User: The target is a cupin domain-containing protein from Enterobacterales, possibly just one domain of it: MWQDPETGYLRRHVSPGEMPVDLVSVELPANTAVPMPAISYVSRRQLIWVIEGTLTFEAGTSTYEMAAGDCLELGDPADCVFRNKTTQGCRYAVIVLRPA

The starting binder is an antibody Fv, with its heavy chain (HC) and light chain (LC) each numbered sequentially: VH: QVQLLESGAVLARPGTSVKISCKASGFTFSKSAMHWVKQRPGQGLEWIGGNNVYDNESMYDPKFQGRVTITADTSTSTVFMELSSLRSEDTAVYYCARFKRSRFDYWGQGTLVTVSS VL: DIQMTQSPSSLSASVGDRVTITCKASQDISDILSWYQQKPEKAPKSLIYYADQLEDGVPSRFSGSGSGTDYTLTISSLQPEDFATYYCLQGFSSLRTFGGGTKVEIK

Predicted starting complex, target first:
């Protein structure tokens, strides 16, 4: 489990290492924005699946408002922001497909 | 209440080092990020770097990389900045500040460092 | 490195005037921009973060707006205590950068 002291968001890698998939659990505190540069996910297919709360995901010029149960596949790499605009915590999973 | 209290003014000679401190109170220091900002006389604000106190990881602007060291001591809730090989352009006020939600929400009072021959 | 171009560098205004200060980023910073007020020989004070979120205790005459690369700080009716230098900061990049500052002076 790793916590970013500047934002307070929490990440935990939860999948076993044998599968070609990384499953990462994220807890994003209320009223928090986490910028991520495009280079961080080049050459990877990723899904975002919101478990609890609301996530505003910004990528390039697009903005996605995601509620619990929503799932989004990330497109081409772009500078992005994971944003929680609410007063409640947000929990989501990031599913990363490793190249064969 | 959040308070950041910096150490007193320093007069230093060129080529030497200075280490200044910033004592924090009113928040959980061990889960914070503490940064330093430079302001030369009559000039604007310049980010130097910071320390993620939780894991004691430091980050620096490339302009200061190699001359600056920022560390934290959780037992005293104090963040430090050491600047080496001092030059006249290092004469400035140095502010410590807490970085949270991508901005500096609380600032110390500033420490004047004067570098003269 | 994200360059922050702040304008104007100075302005003169009277009490009661509406004052507008702008910051332009060299790339999209996704509203991760903050504004600070600094009075002579004092530490800066945070006014606004995430482009438009007012810090606790900051008077409502201060507001922030903008998106993408262009951001604005507005003081709707300038008060005597508002004569100061104002700075923007982008927090989007790990290499944080300030704008050059705007000095607001009494006319």
């Amino acid at each position: 489990m790793w916590q970013d002291p500047e934002t307070g968001y929490l990440r935990r890698h939860v999948s076993p290492g044998e599968m070609p998939v990384d499953l990462v659990s994220v807890e994003l505190p209320a009223n928090t924005a986490v910028p991520m540069p495009a280079i961080s996910y080049v050459s990877r297919r990723q899904l975002i699946w919101v478990i609890e709360g609301t996530l505003t995901f910004e990528a390039g010029t697009s903005t996605y408002e995601m509620a619990a149960g929503d799932c989004l596949e990330l497109g081409d790499p772009a500078d992005c922001v994971f944003r929680n605009k609410t007063t409640q915590g947000c929990r989501y999973a990031v599913i990363v497909l490793r190249p064969a | 209440q959040v308070q950041l209290l910096e150490s007193g003014a320093v007069l230093a000679r060129p080529g030497t080092s200075v280490k200044i401190s910033c004592k924090a109170s009113g928040f959980t220091f061990s889960k914070s990020a503490m940064h330093w900002v430079k302001q030369r006389p009559g000039q604007g604000l310049e980010w130097i770097g910071g320390n993620n106190v939780y894991d004691n990881e430091s980050m620096y602007d490339p302009k200061f990389q190699g001359r600056v060291t920022i560390t934290a001591d959780t037992s005293t809730s104090t963040v430090f900045m050491e600047l080496s090989s001092l030059r006249s352009e290092d004469t400035a006020v140095y502010y410590c500040a807490r970085f949270k939600r991508s901005r500096f929400d609380y600032w110390g009072q500033g420490t004047l460092v004067t570098v003269s021959s | 490195d994200i360059q922050m171009t702040q304008s104007p560098s100075s302005l003169s205004a009277s009490v009661g005037d509406r004052v507008t200060i702008t910051c332009k980023a060299s790339q999209d910073i996704s509203d991760i921009l903050s504004w600070y007020q600094q009075k002579p020989e004092k530490a800066p004070k945070s006014l606004i973060y995430y482009a438009d979120q007012l810090e606790d205790g900051v008077p409502s005459r201060f507001s922030g707006s903008g998106s993408g690369t262009d951001y604005t700080l507005t003081i709707s009716s300038l008060q005597p205590e508002d004569f100061a230098t104002y700075y923007c900061l982008q927090g989007f990049s790990s290499l944080r950068t300030f704008g050059g500052g705007t000095k607001v002076e009494i006319k």

Where is the site?

Expert: It takes in the target's N-terminal stretch from W2 to T7, the segment from A30 to P35, and E58, D79, V81 and R83. At the start, HC H35, HC F99, HC R101 and LC R96 surround target E6, while LC I32, Y50 and F92 lie against target T32, A33, P35 and V81. All structures and outcomes here are computed, not measured, with each effect drawn from comparing predicted interfaces. Each design is judged against the best so far, the incumbent.

User: What happens to binding with HC A33I/N52S/N56D?

Expert: Predicted binding decreases. HC A33 rests on target E6 and HC N52 on target P5, while HC N56 has no stable contact. The variant cannot be placed reliably. Isoleucine might crowd E6, or aspartate might repel this acidic stretch, but the edits cannot be separated.

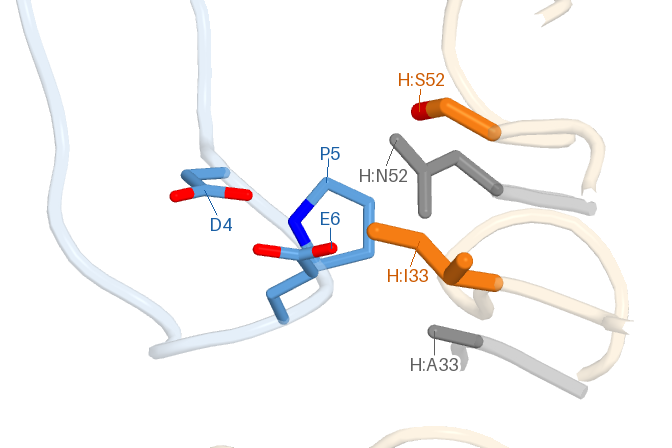
HC A33I and N52S near target D4, P5 and E6, with old side chains gray, new ones orange and target residues blue. Here and below, any dashes link polar atoms that lie close in one sampled model; only those that persist from model to model count as bonds in the text.

User: Is LC Y50T a gain-of-affinity substitution?

Expert: No, it reduces predicted affinity. The tyrosine covers target T32 and A33 and hydrogen-bonds to the A33 backbone. With threonine the binding mode becomes uncertain, probably because such a short side chain cannot reach that strand.

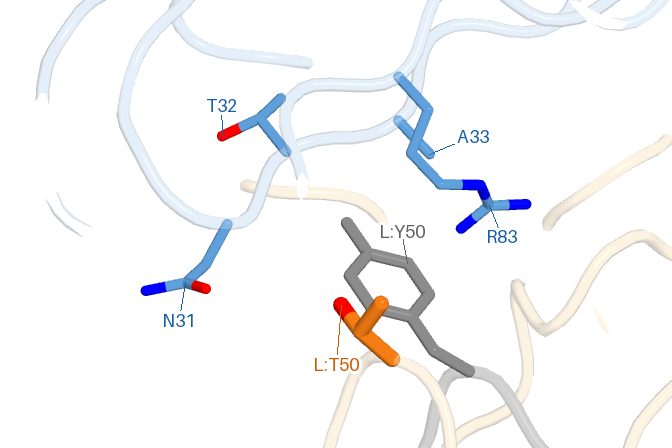
LC Y50T with target N31, T32, A33 and R83.

User: Is HC R101F/LC R96Y an improvement or a regression?

Expert: Neither; it is predicted to perform on par, so the incumbent stays. HC F101 keeps the backbone hydrogen bond to target E6 and trades a bond to the target N31 backbone for packing on T7. Target E6 loses its salt bridge with LC R96 and its hydrogen bond with HC H35. The new packing may offset those losses.

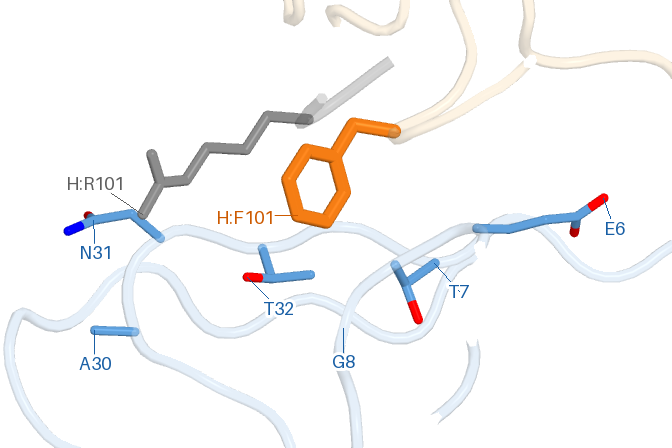
HC R101F with target E6, T7 and N31.

User: Would LC F92Y hurt the binder's grip?

Expert: No, it is expected to improve it, and this becomes the incumbent. The phenylalanine lies against target P35, D79 and V81, whereas the tyrosine holds only P35, so the contacts do not explain the gain. A hydroxyl may simply suit a partly exposed edge.

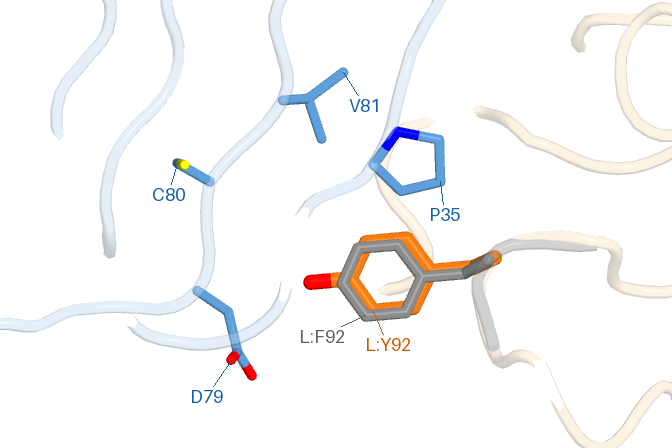
LC F92Y with target P35, D79 and V81.

User: What does LC D31N/Q53Y/Y92F do to binding?

Expert: Binding decreases in the prediction, and no dependable pose emerges. In the incumbent, LC D31 only grazes target R83, and LC Q53 target N31. Undoing the helpful tyrosine on target P35 plausibly contributes, though the other edits may too.

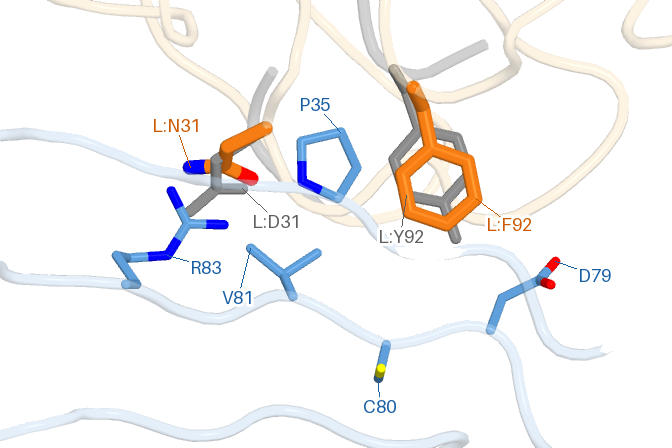
LC Y92F and D31N with target P35, V81 and R83.

User: Does HC R101Q/LC S30D gain affinity?

Expert: No, predicted affinity falls sharply, and the placement is uncertain. HC R101 hydrogen-bonds to the backbones of target E6 and A30, and the LC S30 backbone to target R83. Both edits make the binder more negative, which may suit it poorly near target E6 and E58.

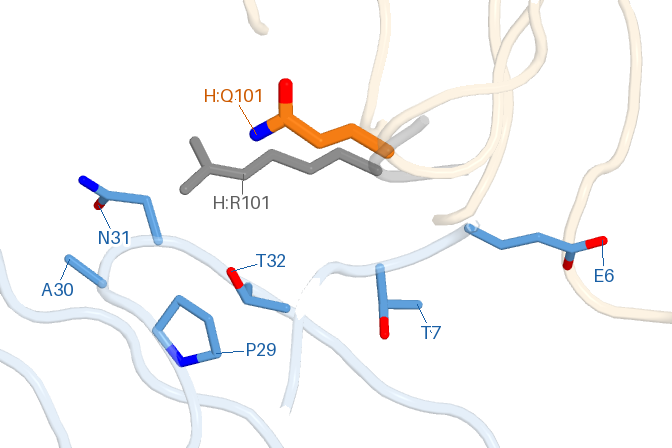
HC R101Q with target E6, A30 and N31.

User: Is LC R96K a step forward or back?

Expert: A predicted step back. Both residues form a salt bridge with target E6, so the contacts leave this unexplained. Arginine's flat guanidinium may fit the carboxylate better, although the earlier design with tyrosine here and HC F101 holds level without that bridge.

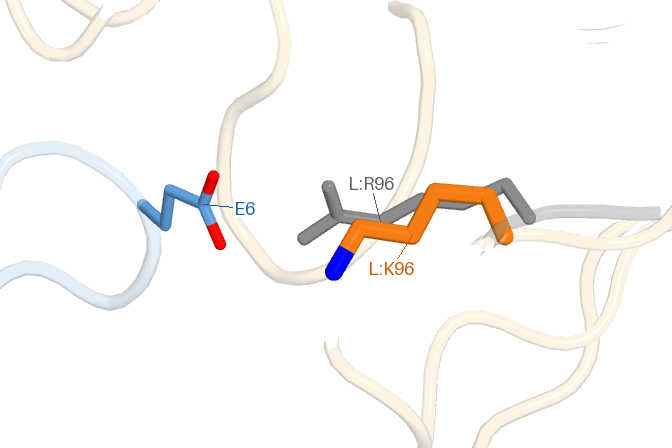
LC R96K with target E6.

User: Would HC Y54N/R101K weaken the grip?

Expert: No, the modelled grip improves, and both edits carry forward. HC N54 gives up the tyrosine's packing on target W2, hydrogen-bonds to the target Q3 backbone and rests on P5. HC K101 keeps the backbone bond to target E6, while its other bond moves from the target A30 backbone to that of N31. Exposed backbone likely suits these polar side chains, but neither edit can take the credit alone.

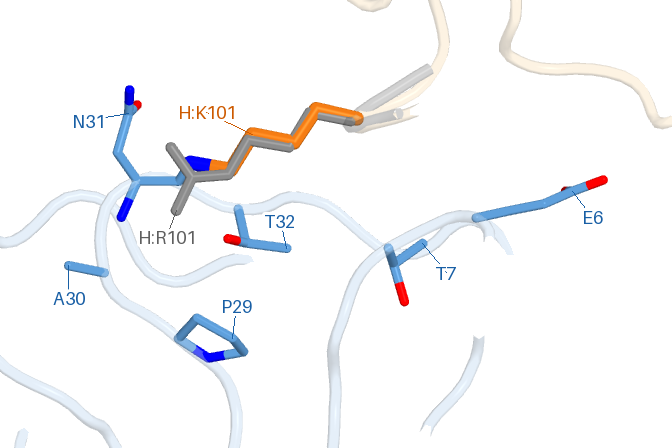
HC R101K with target E6, A30 and N31.

User: What happens with HC S102P?

Expert: Predicted binding stays put, as does the incumbent. The serine only brushes target E6 and A33, and proline makes no lasting contact. HC K101 swaps its bond to target N31 for packing on T7, while LC Q53 picks up a bond to N31, so the shifts seem to cancel.

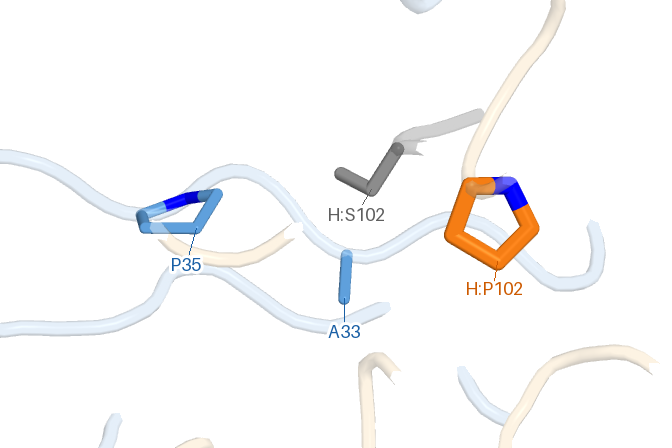
HC S102P with target A33 and P35.

User: Is HC A33K/LC Y49R a gain in affinity?

Expert: No, computed affinity drops. Where alanine packs on target P5 and E6, lysine keeps P5 and forms salt bridges with D4 and E6. LC S30 also gains a bond to target R83. However, HC N52 and N54 come off P5, HC K101 loses its bond to target N31, and framework position LC 49 loses its light touch there. The long lysine may displace its neighbours, though the arginine could share the blame.

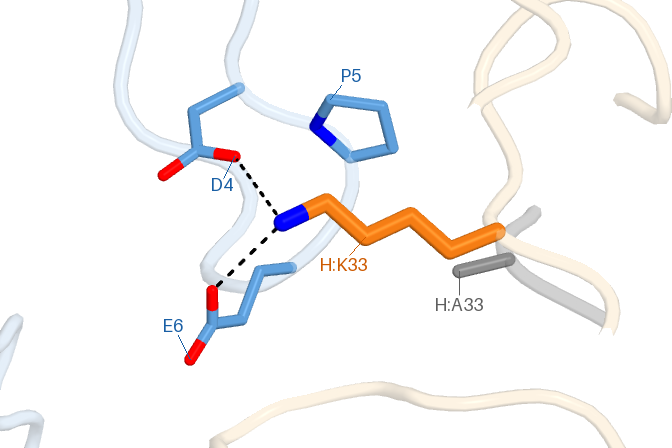
HC A33K with target D4, P5 and E6.

User: How does LC Y92Q compare with the incumbent?

Expert: It is a predicted regression. In this incumbent the tyrosine sits on target P35 and V81, which glutamine hardly reaches. LC I32 also loses its packing on target A33, and LC Y50 on target N31. This nonpolar patch appears to favor an aromatic ring.

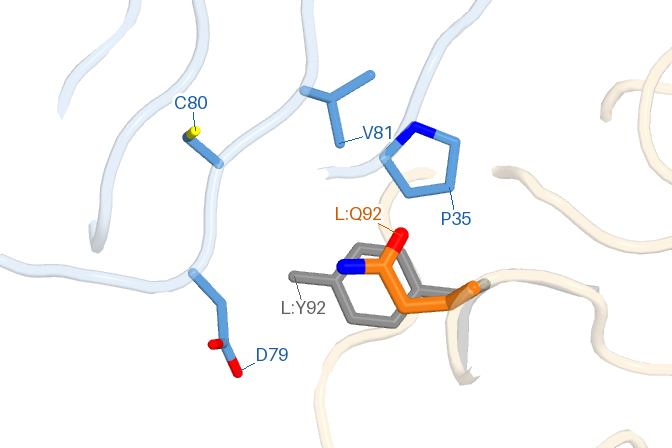
LC Y92Q with target P35, D79 and V81.

User: Would LC S30N/R96P hurt the grip?

Expert: Yes, it is expected to weaken it greatly, leaving no trustworthy pose. LC S30 hydrogen-bonds to target E58 and, through its backbone, to R83, while LC R96 pairs with target E6. Proline cannot form that salt bridge and may distort the loop, and asparagine may fit poorly in the serine's place.

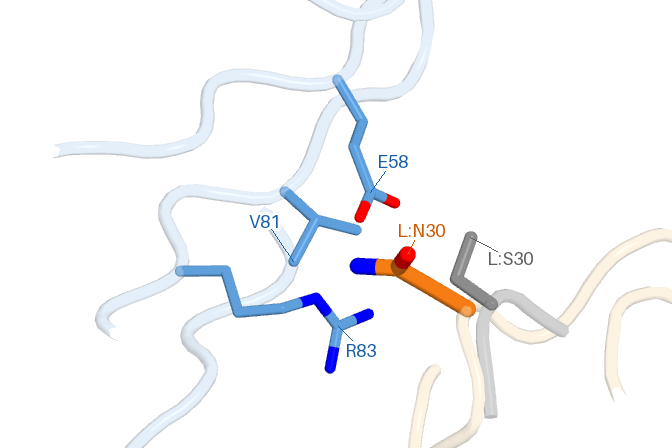
LC S30N, laid onto the earlier design's pose, with target E58, V81 and R83.

User: What does HC S32F/N52K/D55F do?

Expert: Binding holds level in the model, so none is kept. HC K52 retains target P5, adding a salt bridge to D4 and packing on E6. HC F55 lies on target W2 and P5, where aspartate only skims W2, and HC 32 stays marginal. Meanwhile HC A33 and N54 leave P5, and N54 loses its bond to target Q3. New contacts apparently just replace old ones.

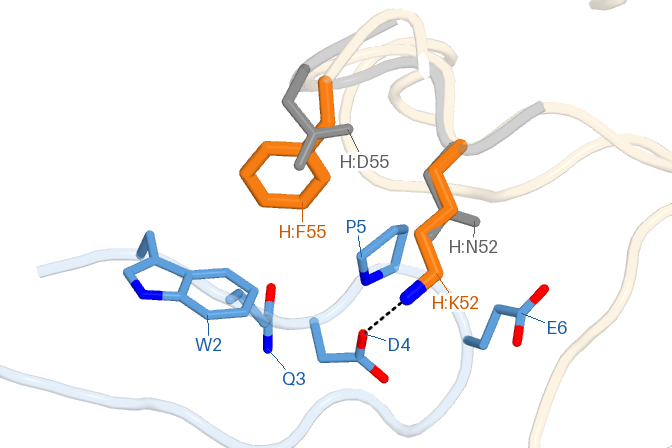
HC N52K and D55F with target W2, D4, P5 and E6.

User: Does LC S30G/Y92Q raise affinity?

Expert: No, predicted affinity falls steeply and the pose is unresolved. LC Y92Q alone, which loosens the packing on target P35 and V81, costs less, so the glycine seems to add damage. It lacks the hydroxyl that reaches target E58 and may loosen the backbone facing R83.

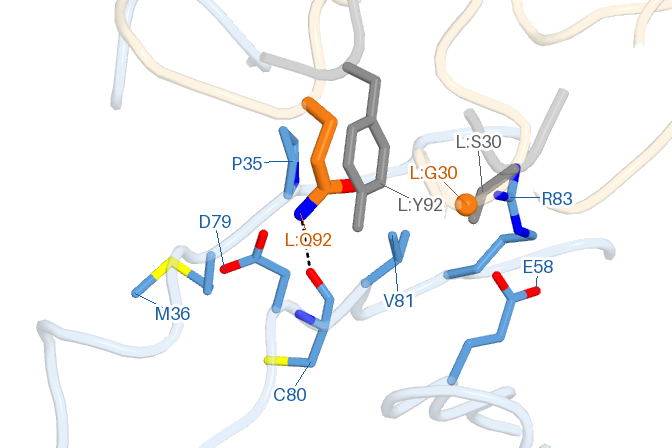
LC Y92Q and S30G with target P35, E58, V81 and R83.

User: Is HC K100L an improvement or a regression?

Expert: A predicted improvement, and the new incumbent. Lysine only grazes target E6, and leucine is just as glancing against P5, E6 and T7. The contacts say little; leucine may help shape the HC loop.

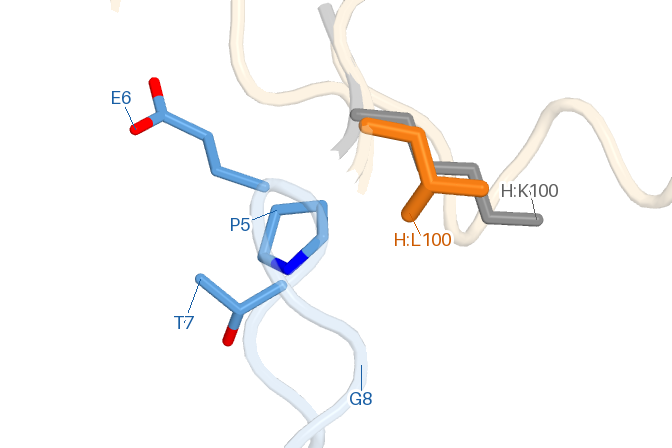
HC K100L with target P5, E6 and T7.

User: Would HC N52R/S102G/LC D31N loosen the grip?

Expert: No, the computed grip tightens, and all these edits carry forward. HC R52 packs on target P5 as asparagine does, HC G102 keeps only a faint touch on E6, and LC N31 drops the slight contact with target R83. Hydrogen bonds appear from HC H35 to target E6 and from LC S30 to target E58. A more positive binder may suit these acidic residues, but no edit is isolated.

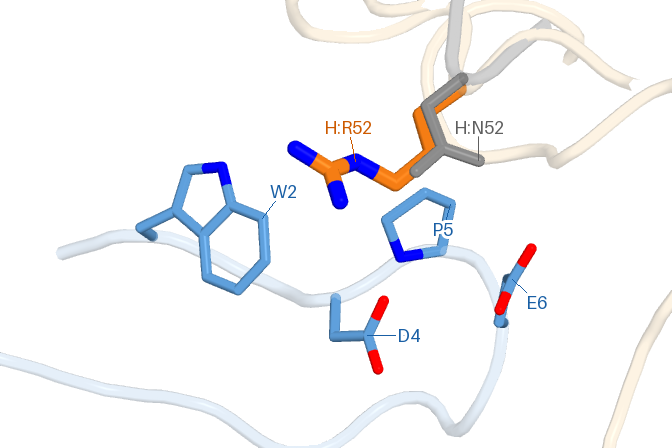
HC N52R with target D4, P5 and E6.

User: What happens to binding with LC Y49S?

Expert: It is predicted to decrease. The tyrosine only brushes target N31, yet with serine that touch goes, along with the bond from HC K101 to the N31 backbone. The ring probably supports the neighbouring HC loop.

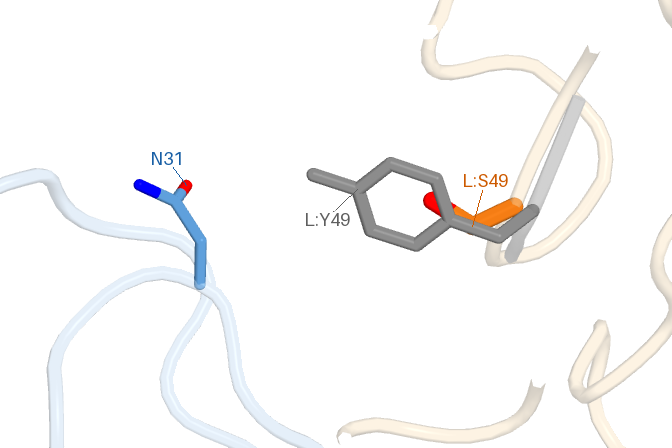
LC Y49S with target N31.

User: Which design is best overall?

Expert: The one carrying HC N52R/Y54N/K100L/R101K/S102G and LC D31N/F92Y. It is predicted to bind far better than the start, with a confidently modelled interface: VH: QVQLLESGAVLARPGTSVKISCKASGFTFSKSAMHWVKQRPGQGLEWIGGNRVNDNESMYDPKFQGRVTITADTSTSTVFMELSSLRSEDTAVYYCARFLKGRFDYWGQGTLVTVSS VL: DIQMTQSPSSLSASVGDRVTITCKASQDISNILSWYQQKPEKAPKSLIYYADQLEDGVPSRFSGSGSGTDYTLTISSLQPEDFATYYCLQGYSSLRTFGGGTKVEIK

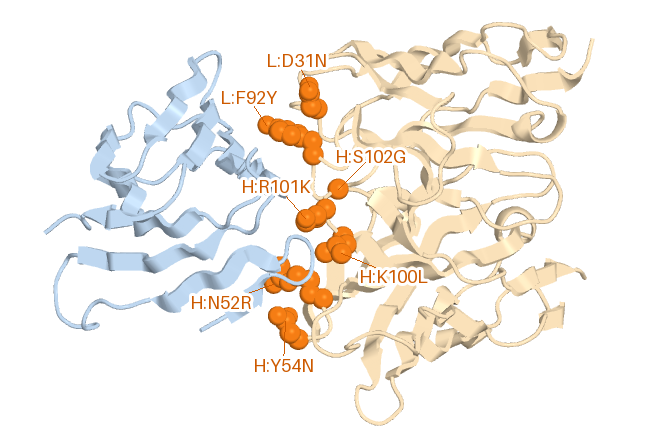
The final complex, with the target pale blue, the binder pale orange and side chains that differ from the start as orange spheres.

User: What does this target want from a binder?

Expert: The predictions favor enclosing target E6 with HC H35, HC F99, a small HC A33, the HC 101 backbone and arginine rather than lysine at LC 96. They favor tyrosines at LC 50 and 92 over the target's N31 to P35 stretch, helped by LC I32, and serine at LC 30 facing target E58 and R83. LC Y49 and HC L100 help despite little direct contact. HC R52 on target P5, and HC N54 and K101 bonding to target backbone, are favored too, though only as parts of combined edits.

They disfavor trading away those LC tyrosines and, less certainly, replacing LC S30, enlarging HC A33 or adding acidic residues. Extra salt bridges bring no predicted gain here when existing contacts around target P5 are lost with them.